# A minibinder interface with a Halorubellus DUF5791 protein

The target is a DUF5791 family protein from Halorubellus.

Target sequence: MFHDQRHDVDGLSVDDLRAEYAQDLAAVVESHGVDAVVDATGLDRDAVERLADADLPEGLSLADAAAVLSLKDGVADPDTVVEIACDHLLLGMTTGVMDVDAVESDLAIELDAKEVQQKIERRAPMSFDEYVHIQHVIASRQR

Its site is a mostly helical surface with adjoining loops, and the binder is a 63-residue minibinder.

Starting binder sequence: MDVLEIIERLPDDGEIVRFLRRLSPDEMDELIRELRELADRADKSEYPAVRRFIRTVHRFRLS

Folding the sequences together gives this model.
């Protein structure tokens, strides 16, 4: 799952963490083949080809990344992968006694606290880049 | 503690909050650690109840 990557991001930038996720998604695409991934996920072929090169498409949603990851053996269906990812963000906040205002204050991207809350609660869609940034903030605080 | 058994026995937020109020700080830390391990599992049939419990624990800890 996405949360298995790092609850400990010691020494990693956001760009480093993003690259690790891109490599994981690329491995899935490489093991199944571009055609099979397009057929299974419904993503644009150009997007899947970029994922195969470990190059995350701009605007990739967390849901679309989850659909790709779900092709990996032992990984839950895409909706469950998203649920687990968001719940691990919340568990990280719970561990660090962080509210959404604390997350917002450390984010390098423009999301206000209400948007962070809505996305973690899955009341608004989250992009994959937003997920990486939010996870990095939360995990950086838990050391 | 068997966190999944606890979750299955506590069907609503009121019962969850009453349970959480009885925990010592050490028991709360252990609960959160076990919730993180539980949330790693991909067993779809158990996840909705786990999700509700996690949200309630978070709200309780911040309140």
């Amino acid at each position: 799952m996405f949360h298995d990557q790092r609850h400990d991001v010691d020494g990693l930038s956001v760009d480093d963490l993003r690259a690790e996720y891109a490599q994981d998604l690329a491995a899935v695409v490489e093991s199944h083949g571009v055609d099979a991934v397009v057929d299974a996920t419904g993503l644009d072929r150009d997007a899947v080809e970029r994922l195969a090169d470990a190059d995350l498409p701009e605007g990739l949603s967390l849901a679309d990344a989850a659909a790709v990851l779900s092709l990996k053996d032992g990984v839950a269906d895409p909706d469950t992968v998203v649920e687990i990812a968001c719940d691990h963000l919340l568990l990280g906040m719970t561990t660090g006694v962080m509210d959404v205002d604390a997350v917002e204050s450390d984010l390098a991207i423009e999301l206000d606290a209400k948007e962070v809350q809505q996305k973690i609660e899955r009341r608004a869609p989250m992009s994959f880049d937003e997920y990486v940034h939010i996870q990095h903030v939360i995990a950086s605080r838990q050391r | 503690m068997d966190v999944l058994e606890i979750i299955e026995r506590l069907p609503d937020d009121g019962e969850i909050v009453r349970f959480l109020r009885r925990l010592s700080p050490d028991e709360m830390d252990e609960l959160i650690r076990e919730l993180r391990e539980l949330a790693d599992r991909a067993d779809k049939s158990e996840y909705p109840a786990v999700r509700r419990f996690i949200r309630t624990v978070h709200r309780f800890r911040l309140s």

Along the target's helix, acidic E83 and D87 lie near I84 and H88, followed by the largely nonpolar L90, L91, M93, T94 and T95. A loop carrying V97, M98 and D99 comes next. The binder faces this surface with its helices 3 and 4.

All structures and effects on binding described here are computed predictions, with no laboratory measurement behind them. Each variant makes one mutation in the binder, starting from the best design so far, and is compared with that design.

## The two ends of binder helix 4

Is L62→G a neutral change for predicted binding? No, it is strongly detrimental, and the starting design stays.

Near the binder's C terminus, L62 rests against the target loop at V97, M98 and D99. With glycine there, the binder cannot be placed reliably on the target. Glycine has no side chain to cover the loop and tends to loosen helices, and either effect could contribute.

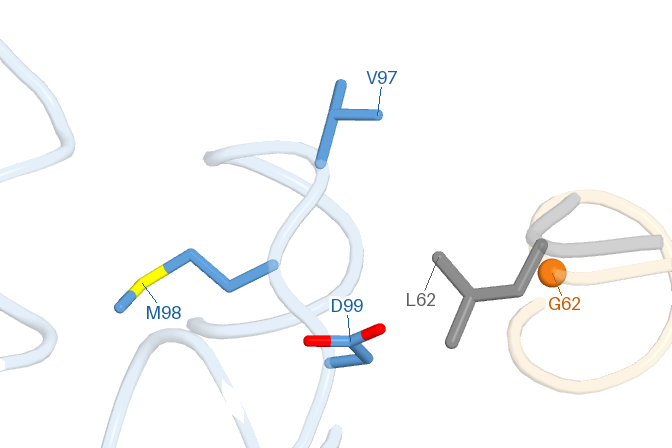
Binder L62→G beside target V97, M98 and D99, with the old side chain in gray, the new residue in orange and target residues in blue. Here and below, any dashes link polar atoms that lie close in one sampled model; only those that persist from model to model count as bonds in the text.

Which label fits the predicted effect of Y47→L: beneficial, detrimental or neutral? Beneficial, by a large margin, so L47 is carried forward.

Early in helix 4, binder Y47 contacts target E83, I84 and D87, with hydrogen bonds to D87 and the E83 backbone. Leucine keeps only the contacts with E83 and I84. Farther along, binder H58 trades its hydrogen bond to target T94 for one to the M98 backbone, and binder R61 gains one to the target's T94 backbone. A smaller, nonpolar residue may let the whole helix settle better, outweighing the lost bonds.

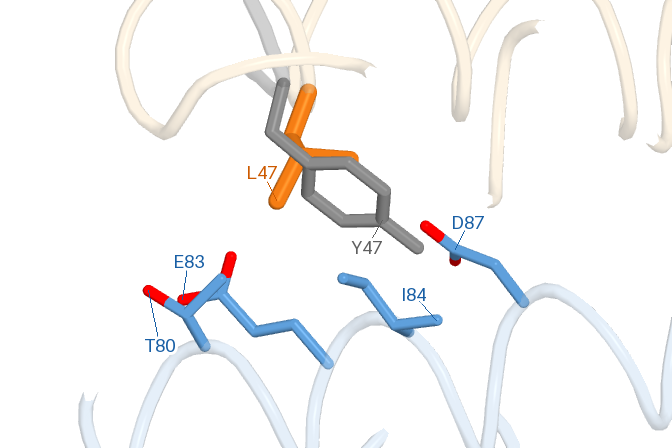
Binder Y47→L with target T80, E83, I84 and D87.

Does L62→M favor or disfavor modelled binding? It disfavors binding, so leucine stays.

In the best design so far, binder L62 touches target V97 and D99. Methionine reaches M98 as well, while binder H58 gains a hydrogen bond to target T94 and binder R61 meets target V97. These added contacts do not explain the decline. Possibly the flexible methionine costs more to hold in place.

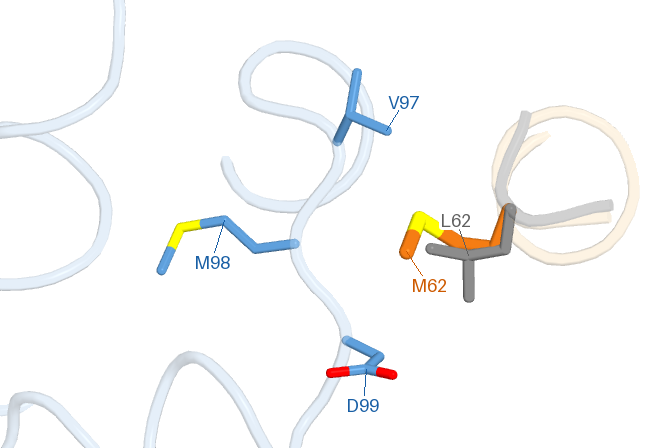
Binder L62→M with target V97, M98 and D99.

## Around target L91, T94 and T95

Is I32→R neutral as far as binding goes? No, it is predicted to be highly detrimental and is dropped.

On helix 3, binder I32 only grazes target T94 and T95. Arginine lies against T95, but binder R36 loses its hydrogen bonds to target T95 and Q142, and binder I54 loses contact with target D87. A second long, positive side chain one turn from R36 may crowd or repel it.

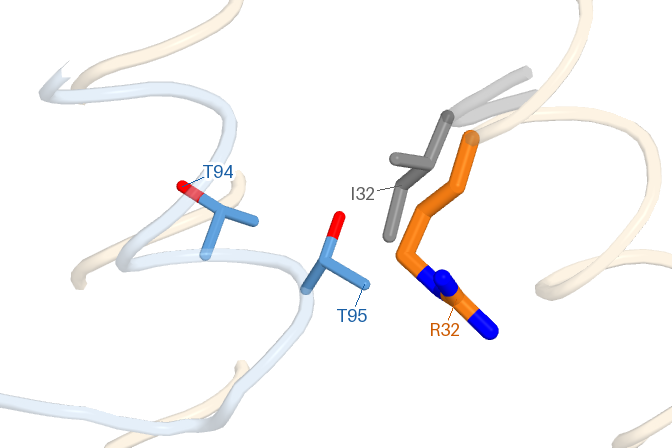
Binder I32→R with target T94 and T95.

Is L35→A best called beneficial, detrimental or neutral? Detrimental, with a large predicted loss, so L35 remains.

Binder L35, on helix 3, sits against target L91, which alanine hardly reaches. Binder D40 also loses its packing with target H3, and the hydrogen bond from binder H58 moves from the target's M98 backbone to T94. The short side chain probably leaves a gap where two leucines met.

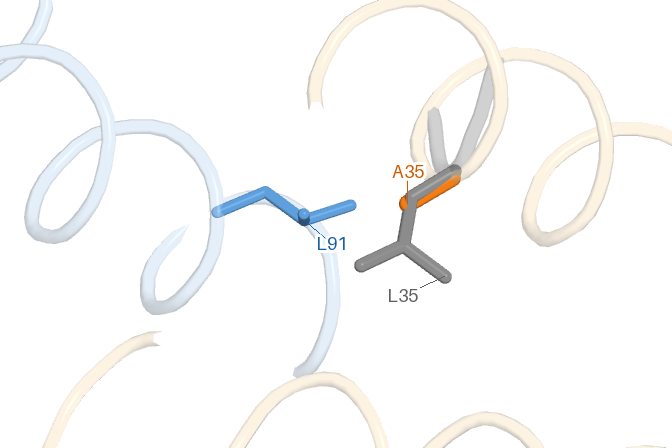
Binder L35→A with target L91.

Does R61→F favor or disfavor binding? It is predicted to disfavor binding, and arginine is retained.

Late in helix 4, binder R61 leans on target T94 and donates a hydrogen bond to its backbone. Phenylalanine preserves the contact, but its ring has no donor, which may account for the loss.

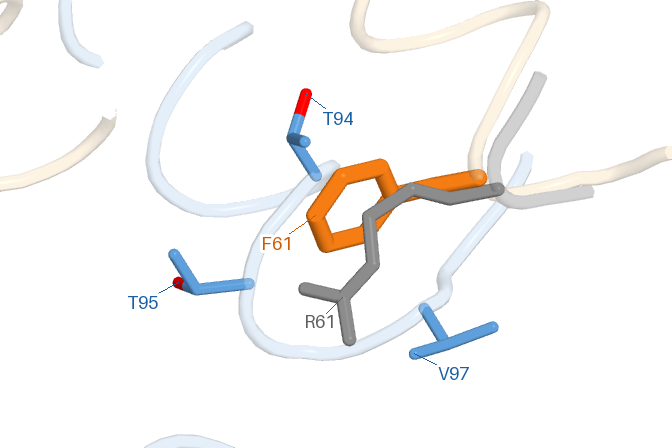
Binder R61→F with target T94, T95 and V97.

Would L35→F leave predicted binding unchanged? No, it makes it far worse and is discarded.

Although larger than leucine, phenylalanine makes only marginal contact with target L91. Binder I32 moves against target T95 and binder H58 gains a hydrogen bond to target T94, while binder I54 loses target D87. Since alanine also fares badly, the position seems to need leucine's size and shape as well as nonpolar character.

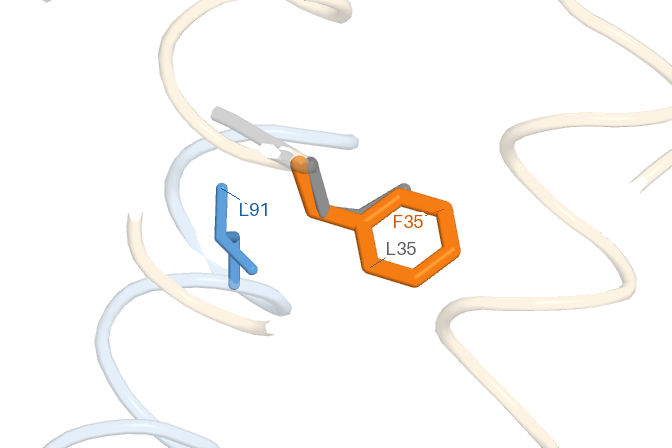
Binder L35→F with target L91.

How should I32→N be labelled: beneficial, detrimental or neutral? Strongly detrimental in the prediction, so it is not kept.

Isoleucine's light touch on target T94 and T95 gives way to a complex with no dependable arrangement, so the new contacts are unknown. As with arginine, a polar group may be unwelcome here, and asparagine is also a poor helix former.

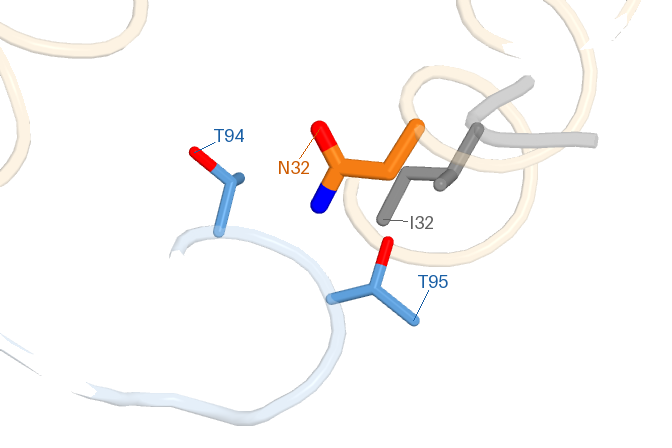
Binder I32→N with target T94 and T95.

## The face of binder helix 4

Does I54→T help or hinder predicted binding? It hinders it greatly, and I54 stays.

Binder I54 lies mid-interface against target D87, L90 and L91. The threonine variant has no trustworthy placement on the target. Threonine is branched like isoleucine but shorter, and its hydroxyl is probably a poor partner for the target's leucines.

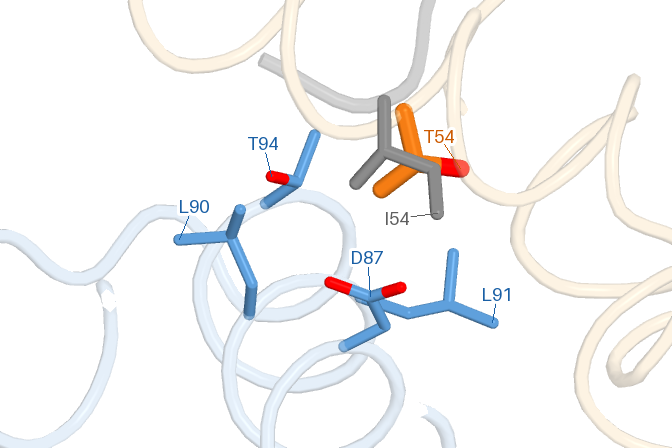
Binder I54→T with target D87, L90, L91 and T94.

Is L62→Y a neutral change for computed binding? No, it is very detrimental and is set aside.

Leucine meets target V97 and D99, whereas tyrosine leaves the binder's position uncertain. The ring may be too bulky for this loop. Taken with glycine and methionine, the result suggests a preference for a medium-sized, branched side chain.

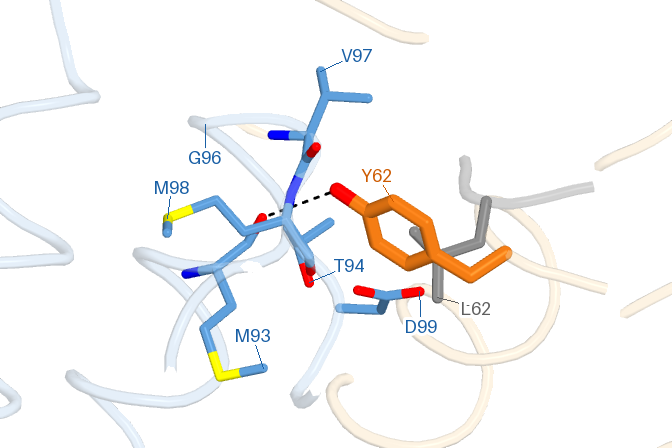
Binder L62→Y with target M93, T94, G96, V97, M98 and D99.

Which describes L47→N: beneficial, detrimental or neutral? Detrimental, with a steep predicted decline, so L47 is kept.

Binder L47 contacts target E83 and I84, but with asparagine no reliable complex emerges. Asparagine is close to leucine in size, so being smaller than tyrosine appears insufficient. A nonpolar surface beside target I84 probably matters too.

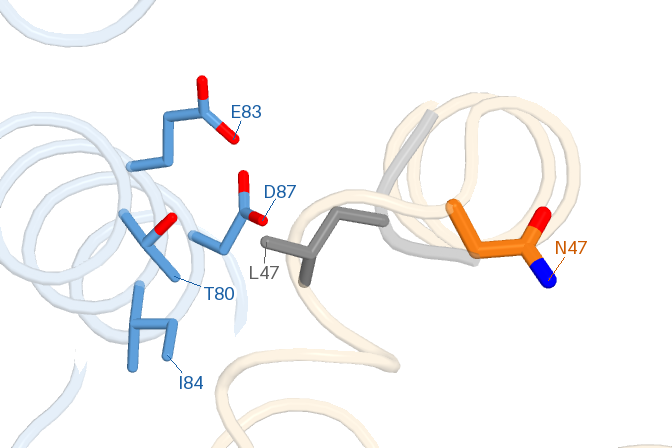
Binder L47→N, laid onto the earlier design's pose, with target T80, E83, I84 and D87.

Does I54→V favor or disfavor binding? It strongly disfavors modelled binding, and isoleucine remains.

Valine still meets target L90 and L91 but no longer reaches D87. Binder R36 loses its hydrogen bond to target T95 and gains one from its backbone to target H88. Both valine and threonine are shorter than isoleucine, which suggests that reach matters here even when the side chain stays nonpolar.

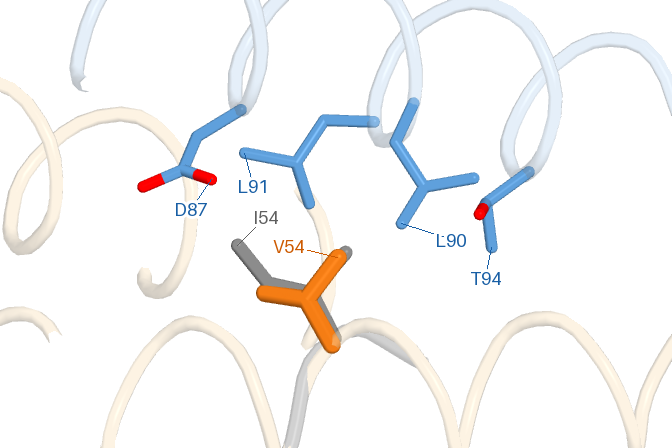
Binder I54→V with target D87, L90, L91 and T94.

## Along the target helix from D87 to T95

Is R36→N neutral for binding? No, it is predicted to be detrimental and is not adopted.

From helix 3, binder R36 lies along target H88 and L91 and forms hydrogen bonds with T95 and Q142. Asparagine keeps the first two contacts but bonds to H88 instead, and binder L47 loses contact with target E83. The nearby bond apparently does not make up for arginine's longer reach.

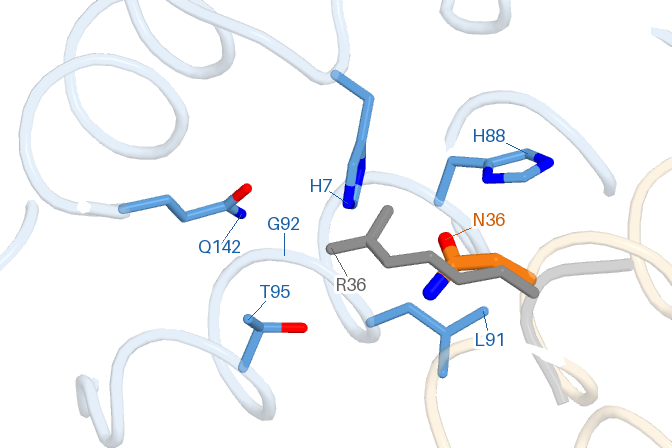
Binder R36→N with target H7, H88, L91, G92, T95 and Q142.

Is R61→N beneficial, detrimental or neutral? Severely detrimental as computed, so R61 stays.

Asparagine retains both the contact with target T94 and the hydrogen bond to its backbone. New hydrogen bonds also join the binder's R36 backbone to target H88 and binder H58 to target T94. The contacts leave this result unexplained. Asparagine's smaller nonpolar surface or weak helix preference could be why it loses more than phenylalanine does.

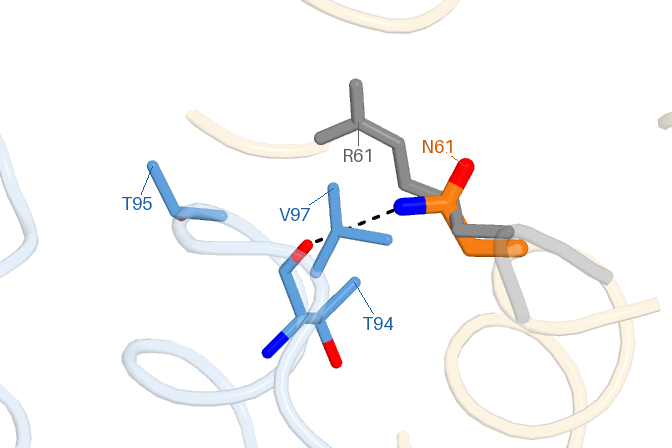
Binder R61→N with target T94, T95 and V97.

Does A39→G work for or against predicted binding? Heavily against it, and the mutation is dropped.

On helix 3, binder A39 sits against target H88, while glycine only brushes I84 and H88. Binder L47 shifts from target E83 to T80. Binder R36 exchanges its hydrogen bond to target T95 for one from its backbone to H88, and binder H58 switches from the target's M98 backbone to T94. Removing the methyl group may both open a gap and loosen the helix.

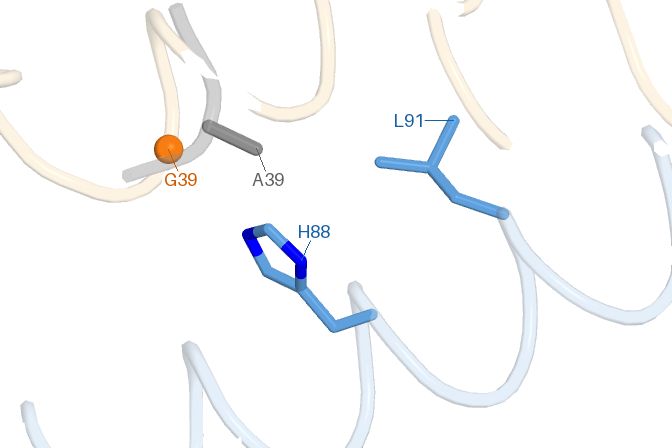
Binder A39→G with target H88 and L91.

Is I32→L a neutral change as far as binding goes? No, it is predicted to be beneficial, and L32 joins L47 in the best design so far.

Leucine, like isoleucine, lightly touches target T94 and T95, and it also grazes L91. Binder R36 loses its hydrogen bond to target Q142, and binder D40 and L47 lose their packing with target H3 and E83, respectively. These contacts do not readily explain a gain. Leucine may help by staying nonpolar, unlike arginine and asparagine, while suiting a helix better than isoleucine.

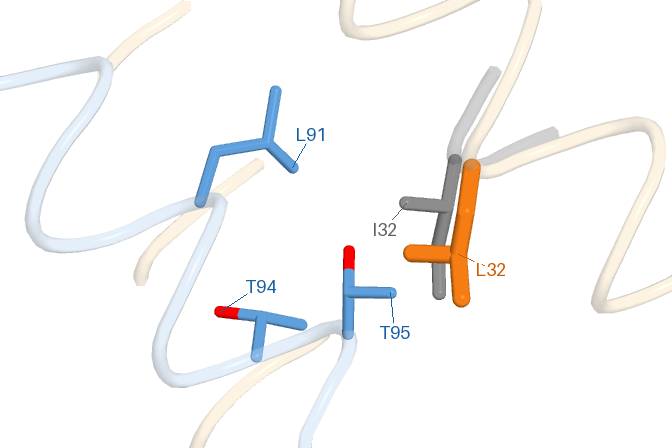
Binder I32→L with target L91, T94 and T95.

Which label suits R61→I: beneficial, detrimental or neutral? Detrimental in the prediction, so arginine is kept.

Binder R61 now forms hydrogen bonds with the backbone of both target T94 and T95. Isoleucine contacts T94 and V97 but makes neither bond. Binder V57 also loses target T94, and binder H58 bonds to target T94 in place of the M98 backbone. Across the three substitutions, arginine's advantage seems to be a long hydrocarbon stem combined with a donating tip.

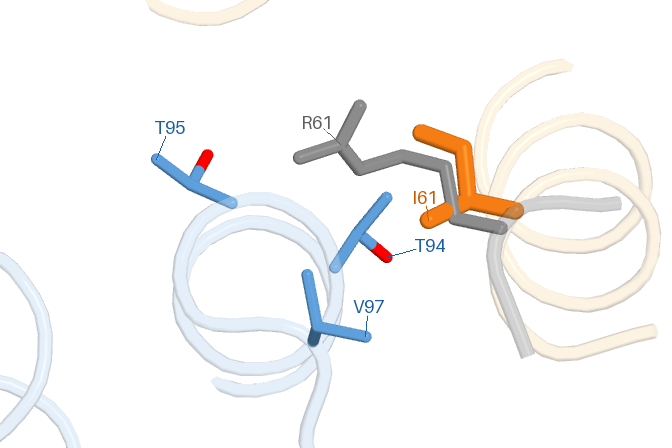
Binder R61→I with target T94, T95 and V97.

Does A39→L favor or disfavor binding? It favors predicted binding, and L39 is carried forward.

Leucine keeps alanine's contact with target H88 and extends to D87, while binder L47 regains target E83. Glycine fares worse than alanine and leucine better, which suggests there is room here for a larger nonpolar side chain to fill.

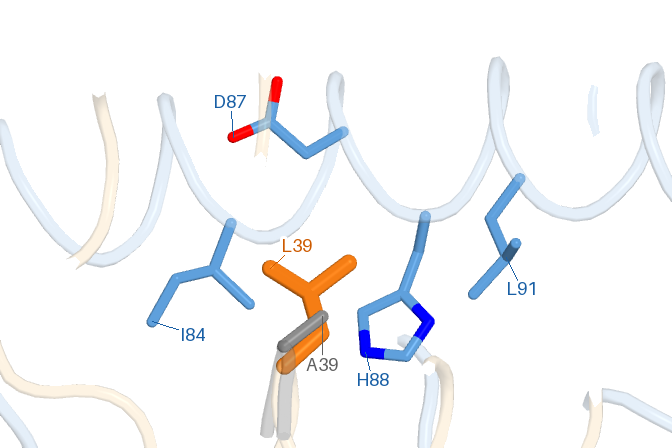
Binder A39→L with target I84, D87, H88 and L91.

## The whole interface

The best design overall combines Y47→L, I32→L and A39→L. It is predicted to bind far better than the starting design, and its interface is modelled with confidence.

Final binder sequence: MDVLEIIERLPDDGEIVRFLRRLSPDEMDELLRELRELLDRADKSELPAVRRFIRTVHRFRLS

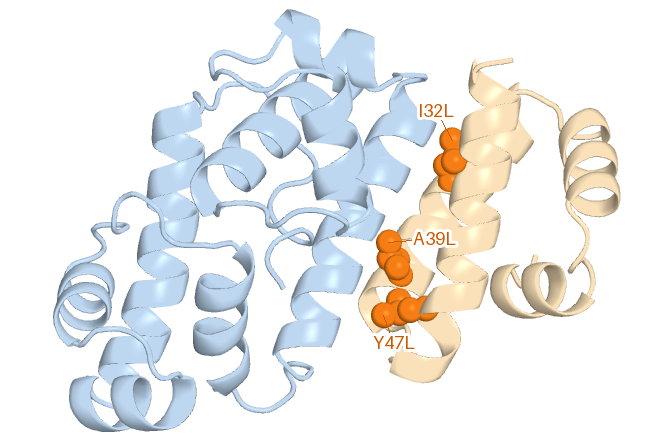
The whole final complex, with the target in pale blue, the binder in pale orange and the side chains that differ from the start as orange spheres.

The predictions favor a strip of aliphatic side chains running along the target helix and onto its loop. On binder helix 3, leucines at 32, 35 and 39 meet target T95, L91 and the D87–H88 pair, respectively. On helix 4, binder L47 covers target E83 and I84, binder I54 covers target L90 and L91, and binder L62 covers target V97 to D99.

Beside this strip, they favor arginine over the alternatives tried at binder positions 36 and 61. In the final model, R36 lies against target H7 and L91, and R61 bonds to the target backbone at T94 and T95. Binder D40 bonds to target H3 and H88, binder R51 forms salt bridges with target E83 and D87, and binder H58 bonds to the target's M98 backbone, though no variant tests these three.

The predictions argue against polar replacements at binder positions 32, 47 and 54, against cutting back the side chain at 35, 39, 54 or 62, and against the aromatic rings tried at 35, 47, 61 and 62. Above all, they favor branched, nonpolar side chains closely matched in size to each part of the site.